Scientist: The target is a DUF6129 domain-containing protein from Gammaproteobacteria: MIAQEELEQVASHVTTHGLSEQVITELKSKFPGKHFTWCMEDDIHTGKPVYQAEAFSIYVVNSKEHCSVLTNDLDSASGYVLAETVVD

The starting minibinder is: PNTAVLWREDDRVRLRVRRDGRVVEVEARSFDELVARLRERGLAVDEELRRHVEAAFQVIDDLSGAPPANRAIDGNIIFNPEAGSLLFNLNQ

Structure prediction before any mutation:
């Protein structure tokens, strides 16, 4: 379960500090028990983020089974995918 | 980030690897061929990449909810049901 307030805190942190290995480590420390994955937007191919900003998007996953599955349902979500916008 | 994405197209599996700022995309009909194609592109196929690709290859055709092989469960595999793809984060 991901509360809307937690999602907003994660989004605010990434907006302020960007995406990096350090930021992923900080998020894991701030929200223990949640999974965090850093990728590029074009790694997703298709899907609907739960939060969209200019520099990044946030997707959520449900990890109750043996692997993580992208979902739009915050009530069943247990982790985040932080997708960095591709800049050329 | 270091990532890989694997999906099926027709009778072939496609794999895109993003590592150290380089993107390499290959396709093959078998796991051994995929590994060979990666090596032809100059990518080192370390144990972590090999393990994830092998696990994804075993489950990509059985996307009706079947889990990855037990050996592949290091927690970095993300299934995107809309794209029919498996995403691996290679930054442990």
């Amino acid at each position: 379960m991901i509360a809307q307030e937690e999602l907003e805190q994660v989004a605010s942190h990434v907006t302020t500090h960007g995406l990096s290995e350090q930021v992923i480590t900080e998020l894991k420390s701030k929200f223990p028990g949640k999974h965090f994955t850093w990728c590029m937007e074009d790694d997703i191919h298709t899907g609907k983020p739960v939060y969209q900003a200019e520099a990044f998007s946030i997707y959520v996953v449900n990890s109750k089974e043996h692997c993580s599955v992208l979902t739009n349902d915050l009530d069943s979500a247990s982790g985040y995918v932080l997708a960095e916008t591709v800049v050329d | 980030p270091n990532t890989a994405v694997l999906w099926r197209e027709d009778d072939r599996v496609r794999l895109r690897v993003r590592r150290d700022g380089r993107v390499v995309e290959v396709e093959a009909r078998s796991f051994d061929e995929l590994v060979a194609r990666l090596r032809e592109r100059g990518l080192a196929v370390d144990e972590e990449l090999r393990r994830h690709v092998e696990a994804a290859f075993q489950v990509i055709d059985d996307l009706s909810g079947a889990p990855p092989a037990n050996r592949a469960i290091d927690g970095n595999i993300i299934f995107n049901p809309e794209a029919g793809s498996l995403l691996f984060n290679l930054n442990q």

Colleague: All structures and binding effects here are computed predictions, not laboratory measurements.

Scientist: The first step is W7L+I77Q+I78F. Binder Trp7 rests on target His45, Ile77 pairs backbones with target Ser68, and Ile78 contacts target Thr37, Val61 and Leu70. Do these swaps damage predicted binding?

Colleague: No, predicted binding is stable. Phe78 reaches more target residues, perhaps offsetting the lost His45 contact and Ser68 pairing. The starting design remains the parent sequence.

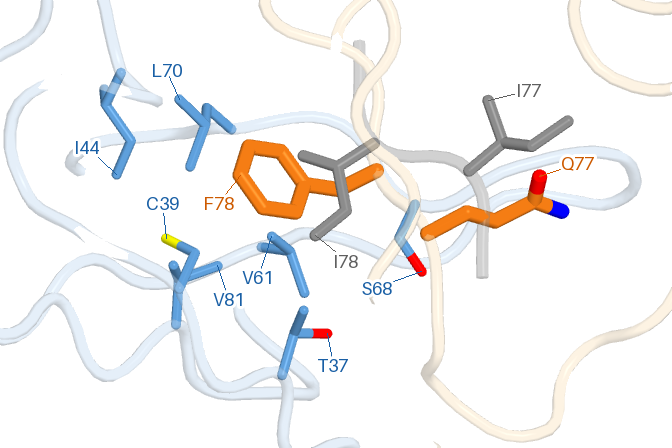
I78F and I77Q, old side chains gray and new orange, with target residues including Thr37, Ser68 and Leu70 in blue. In every panel, a dashed line is a polar contact in that particular model; the description keeps to bonds found in a majority of the models.

Scientist: Binder Pro81 sits against target Val69, and Glu82 grazes target Thr46 and Gly47. Does P81I+E82P cost us anything?

Colleague: Yes, much predicted binding is lost. Neither new residue holds a contact, the binder shifts, and its pairing with target Ser68 breaks. Moving the proline may distort this loop.

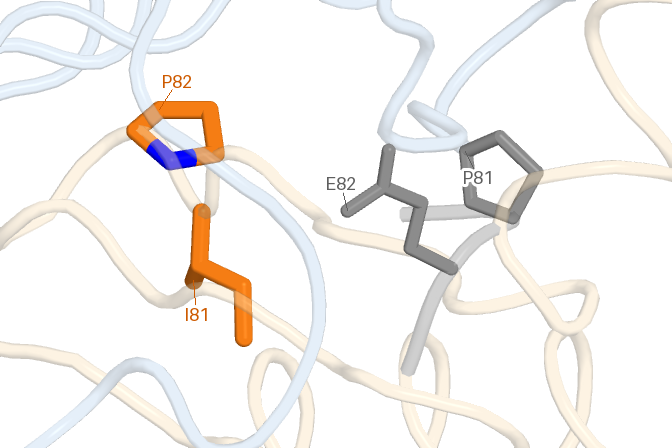
P81I+E82P, with the old binder laid onto the new pose.

Scientist: P68D+E82S replaces that glutamate and binder Pro68, which brushes target His66 and Cys67. Is weaker binding predicted?

Colleague: No, comparable binding is expected. Asp68 has no stable partner, while Ser82 hydrogen-bonds to target Thr46, apparently adding little. The parent sequence stays.

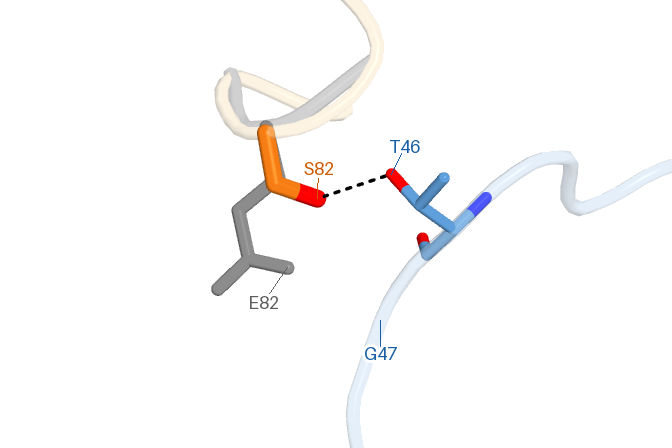
E82S beside target Thr46 and Gly47.

Scientist: Binder Arg16 forms salt bridges with target Asp42 and Asp43. Asn80 hydrogen-bonds to the target backbone at Ile44 and Thr46, and Asn89 at Trp38. Is R16Q+N80H+N89Q an upgrade or a downgrade?

Colleague: A predicted downgrade. Gln16 hydrogen-bonds to target Asp43, but the salt bridges and those backbone bonds disappear. Any of these losses could matter.

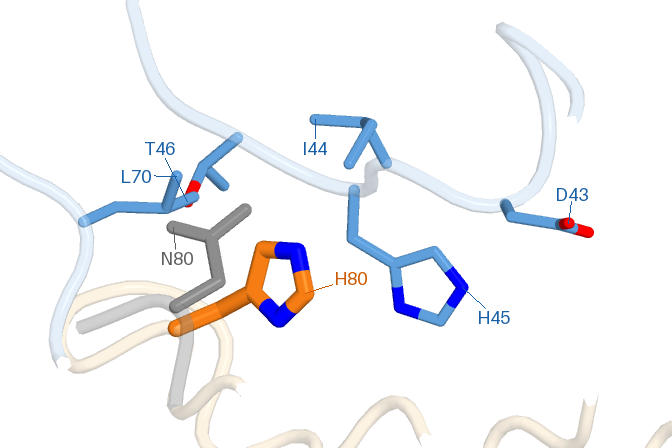
N80H near target Ile44, Thr46 and Leu70.

Scientist: V5A+R16F+E82T changes binder Arg16 and Glu82 again, plus Val5, which lies against target Asp43. A gain or a loss?

Colleague: A large predicted loss. Thr82 meets target Thr46, but Ala5 and Phe16 only skim the target. Probably an uncharged ring cannot replace arginine beside two carboxylates.

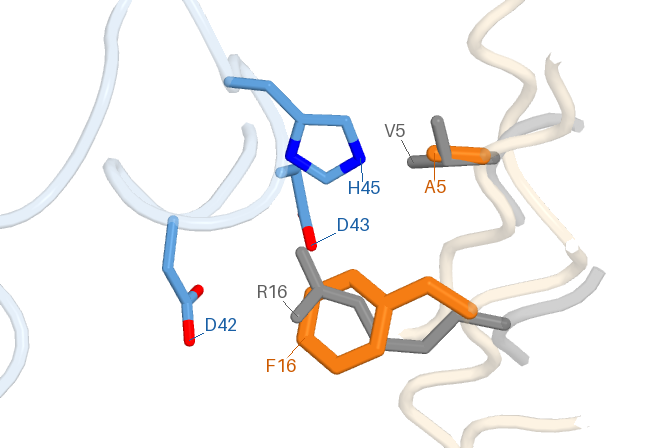
R16F and V5A with target Asp42, Asp43 and His45.

Scientist: Binder Trp7 touches target His45, Ile73 has no stable partner, and Asn89 bonds to target Trp38. Does W7F+I73E+N89E damage predicted binding?

Colleague: It doesn't; modelled binding is stable, and the parent sequence stays. Phe7 keeps the His45 contact, Glu73 stays free, and Glu89 trades the hydrogen bond for contact with target Thr37, suggesting that bond is dispensable.

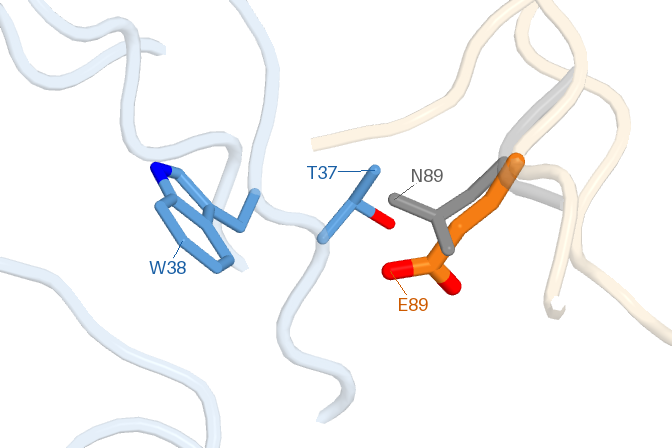
N89E beside target Thr37 and Trp38.

Scientist: Binder Val59 lacks a lasting contact, Ile77 pairs with target Ser68, and Asn80 bonds to target Ile44 and Thr46. Is there a cost to V59I+I77L+N80D?

Colleague: No, it gains predicted binding and becomes the parent sequence. Leu77 keeps the pairing, Ile59 grazes target His66, and Asp80 hydrogen-bonds to target Thr46's side chain and the Thr46 and Gly47 backbone. A carboxylate may suit that loop's donors, though no swap is isolated.

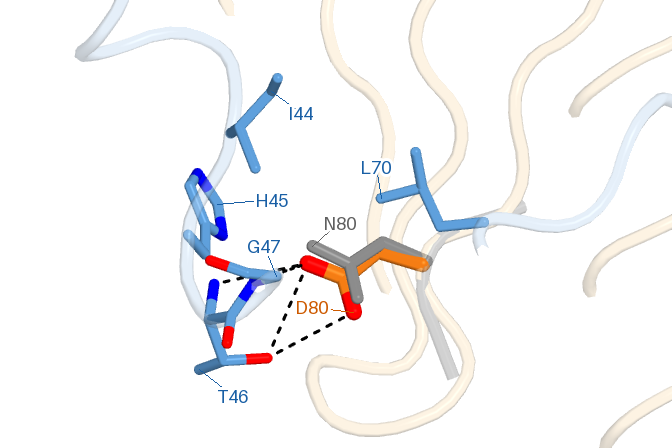
N80D with target Thr46, Gly47 and Leu70.

Scientist: Binder Pro1 lies along target Trp38 to Met40, Arg18 bridges to target Asp42 and Asp43, and Phe79 pairs with target Ser68 and Leu70. Is P1K+R18N+F79Y expected to bind less well?

Colleague: Yes, far weaker binding is predicted. The binder cannot be placed reliably, so there are no new contacts to interpret. Losing Arg18's charge is one plausible cause.

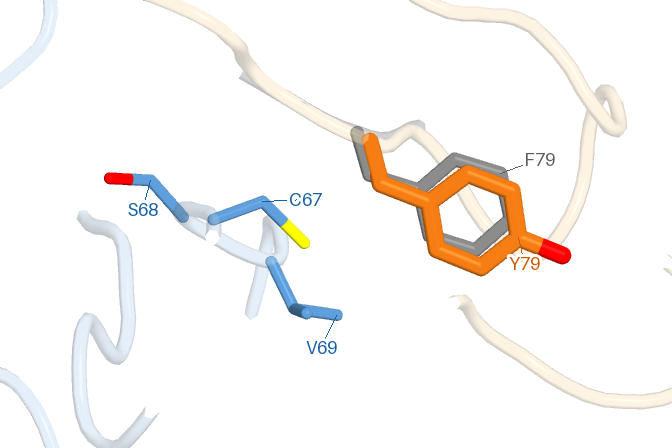
F79Y near target Cys67, Ser68 and Val69.

Scientist: G75A+F79Y+E82K repeats the tyrosine swap. Binder Gly75 and Glu82 only brush target Ser68 and Thr46, respectively. Upgrade or downgrade?

Colleague: A predicted upgrade, and the new parent sequence. Ala75 meets target His35 and bonds through its backbone to target Ser68. Tyr79 keeps the pairing and adds target Cys67, Lys82 rests on target Thr46, and binder Asp74 pairs with target His66. The broader interface probably helps, and Tyr79 alone seems unlikely to explain the previous step.

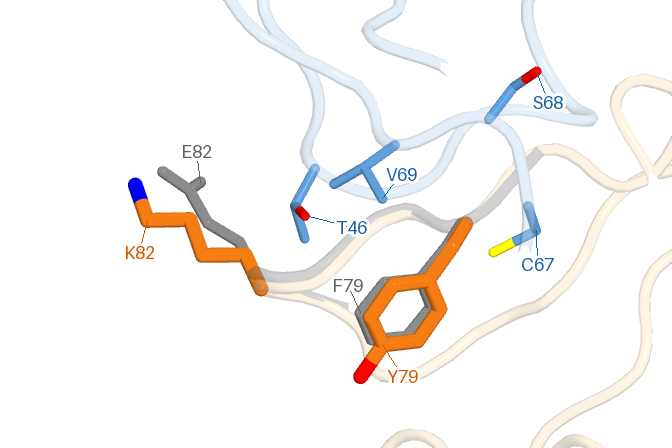
F79Y and E82K with target Thr46, Cys67 and Val69.

Scientist: Binder Arg16 bridges to target Asp43, Ile59 grazes target His66, and Ile78 nestles among target Thr37, Val61, Leu70 and Val81. Would R16E+I59T+I78M be a gain or a loss?

Colleague: A large computed loss. Glu16 and Thr59 hold no contacts, and Met78 retains only Val81. Charge repulsion and a poorer hydrophobic fit are both plausible.

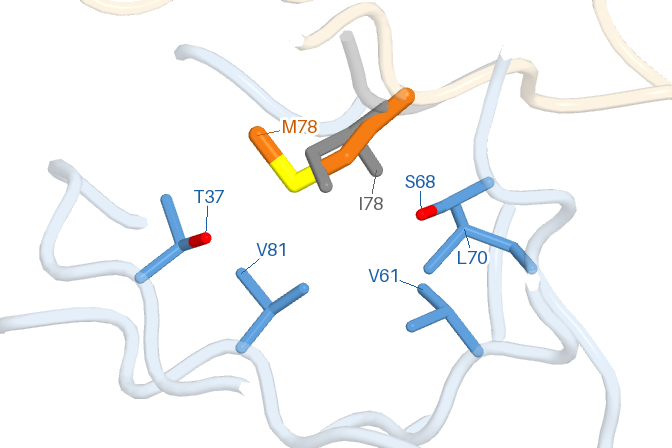
I78M among target Thr37, Val61, Leu70 and Val81.

Scientist: Binder Arg18 lies against target Met40 while bridging both aspartates, and Ala72 skims target His66. Does R18L+A72N damage modelled binding?

Colleague: It does; predicted binding suffers. Leu18 hardly reaches Met40, and Asn72 finds no partner. The missing salt bridges are the likelier cause.

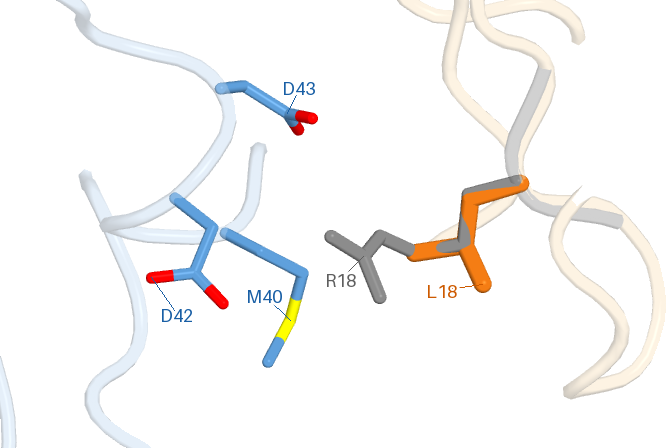
R18L beside target Met40, Asp42 and Asp43.

Scientist: R16T+L63F replaces the binder's other bridging arginine and Leu63, which contacts target Cys67. Does it cost us anything?

Colleague: Yes, predicted binding falls sharply. Neither replacement engages the target, and binder Gln92 loses its hydrogen bonds. Threonine is probably too short, besides being uncharged, though the bulkier Phe63 may contribute.

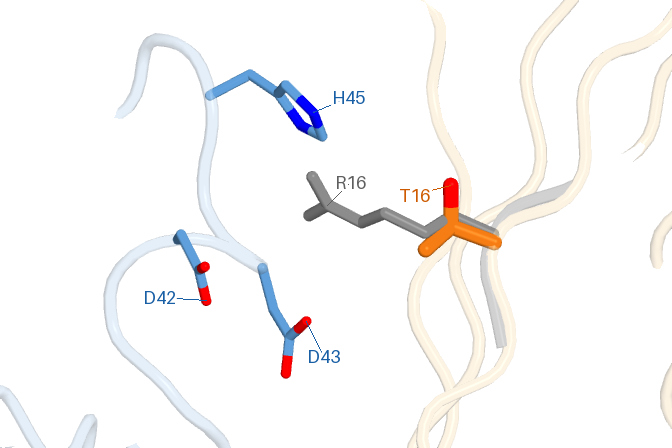
R16T near target Asp42, Asp43 and His45.

Scientist: Binder Pro67 rests on target His66, which Ala72 grazes, and Pro81 meets target Val69. Is weaker binding predicted for P67A+A72V+P81I?

Colleague: Yes, much weaker binding is expected. Ile81 still meets Val69, but Val72 makes only glancing contacts, and binder residues 67, 73 and 74 release His66. The rigid prolines may have been holding these loops in shape.

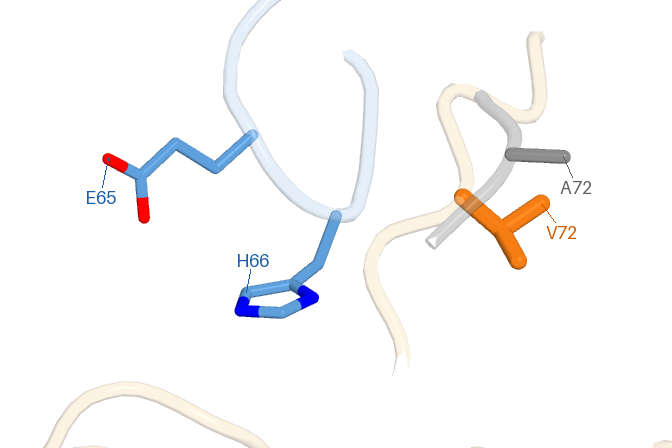
A72V beside target Glu65 and His66.

Scientist: Binder Ile73 lies along target Lys64 to His66, Ile78 occupies its hydrophobic patch, and Gln92 bonds to the target backbone at Phe36 and Trp38. Is I73V+I78L+Q92F an upgrade or a downgrade?

Colleague: A steep predicted downgrade. Val73 and Phe92 disengage, and Leu78 keeps only target Val61 and Val81. Side-chain shape may matter at 78, and phenylalanine's ring cannot supply glutamine's hydrogen bonds.

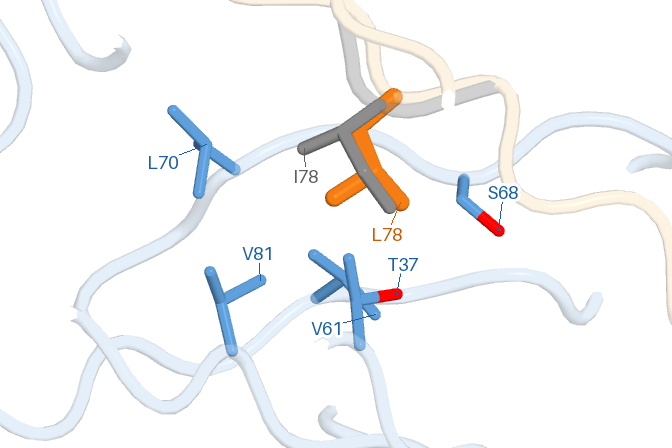
I78L among target Thr37, Val61, Leu70 and Val81.

Scientist: Binder Ile59 and Ser85 scarcely reach target His66 and His45, respectively. Would I59A+S85T be a gain or a loss?

Colleague: A predicted gain, carried forward as the parent sequence. Neither new residue holds a target contact. Binder Leu87 picks up target Ile44 while binder Ala83 releases target Thr46, so the contacts don't clearly explain it.

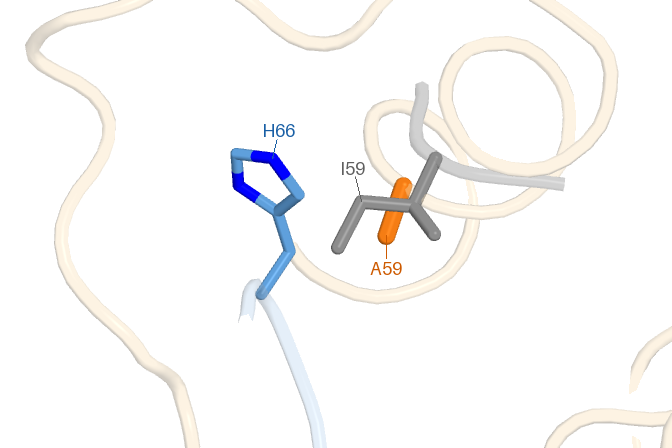
I59A near target His66.

Scientist: Binder Ile73 contacts target Glu65 and His66, Ala75 meets target His35 and Ser68, and Leu87 touches target Cys39, Asp43 and Ile44. Does I73D+A75V+L87F damage predicted binding?

Colleague: No, computed binding holds, and the parent sequence stays. Asp73 and Val75 disengage, but Phe87 extends to target Leu70 and Val81, possibly compensating.

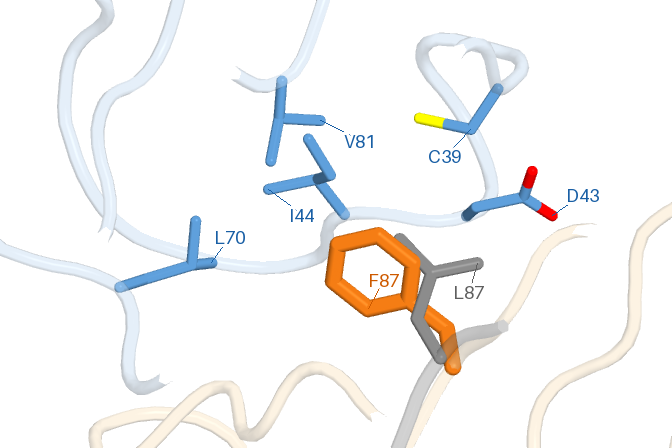
L87F with target Cys39, Ile44, Leu70 and Val81.

Scientist: R16E+A75L+Q92I changes that same alanine, along with binder Arg16 at the target aspartates and Gln92 at target Phe36 and Trp38. Any cost?

Colleague: Yes, a heavy predicted loss. No reliable binding arrangement emerges. Glutamate facing two aspartates could again be repelled, but the swaps can't be separated.

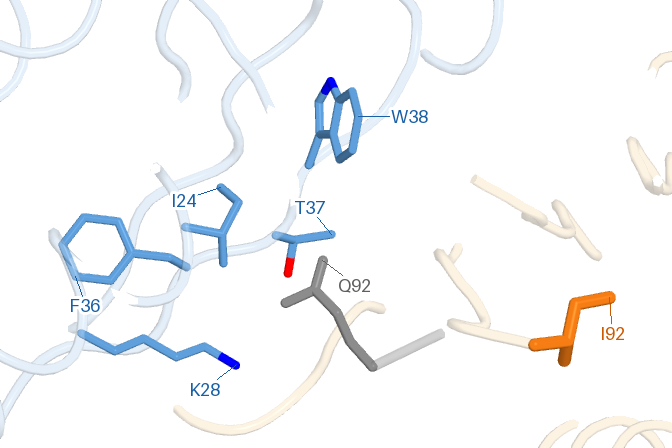
Q92I laid onto the earlier design's pose, near target Phe36, Thr37 and Trp38.

Scientist: Binder Pro68 brushes target His66, Leu77 pairs with target Ser68, and Asp80 bonds to target Thr46. Is P68Q+L77Y+D80T expected to bind less well?

Colleague: No, similar binding is predicted, so the parent sequence stays. Gln68 grazes target Glu65, and Tyr77 preserves the pairing. Thr80 keeps contact with target Leu70 but loses the Thr46 bonds, which suggests they aren't essential here.

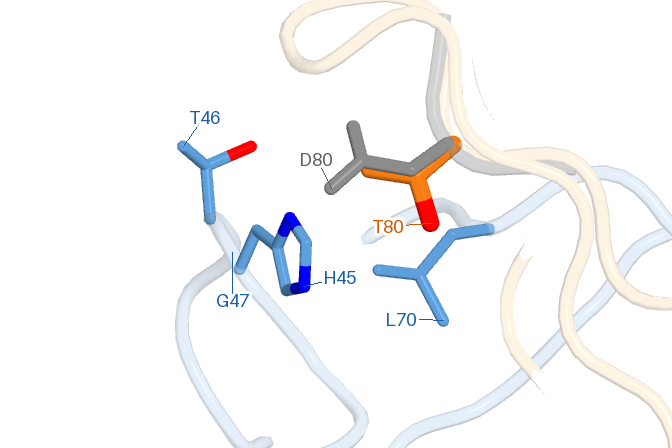
D80T beside target Thr46, Gly47 and Leu70.

Scientist: Which design is best overall?

Colleague: The one carrying V59A+G75A+I77L+F79Y+N80D+E82K+S85T relative to the start. It has a confidently modelled interface and far better predicted binding: PNTAVLWREDDRVRLRVRRDGRVVEVEARSFDELVARLRERGLAVDEELRRHVEAAFQAIDDLSGAPPANRAIDANLIYDPKAGTLLFNLNQ

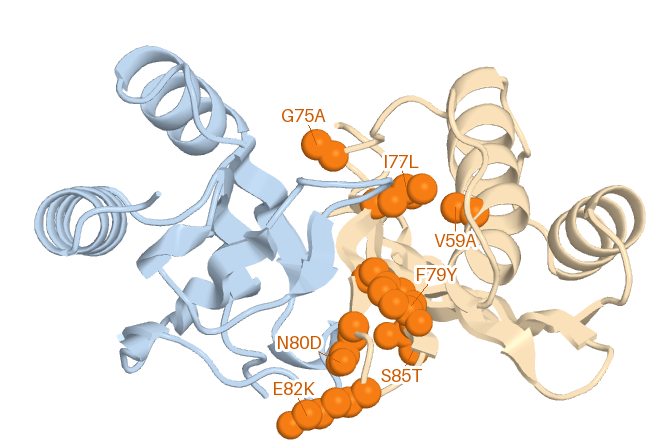
The final complex, target pale blue and binder pale orange, with side chains that differ from the start as orange spheres.

Scientist: What does this target want from a binder?

Colleague: The predictions favor a binder strand whose residues 77 and 79 pair backbones with target Ser68 and Leu70. The side chain at 77 can vary, while 78 seems to need a hydrophobe that fills the patch around target Val61 and Leu70: isoleucine or phenylalanine, rather than leucine or methionine. They also favor binder Arg16 and Arg18 facing target Asp42 and Asp43.

Around that core, the preferred binder sets a small Ala75 against target His35, aromatic Tyr79 against target Cys67 and Val69, and Asp80 at target Thr46, although threonine is tolerated at 80. Avoid replacing either arginine or Pro81, since every step that does so lowers predicted binding. Because the swaps come in groups, each of these preferences remains an inference.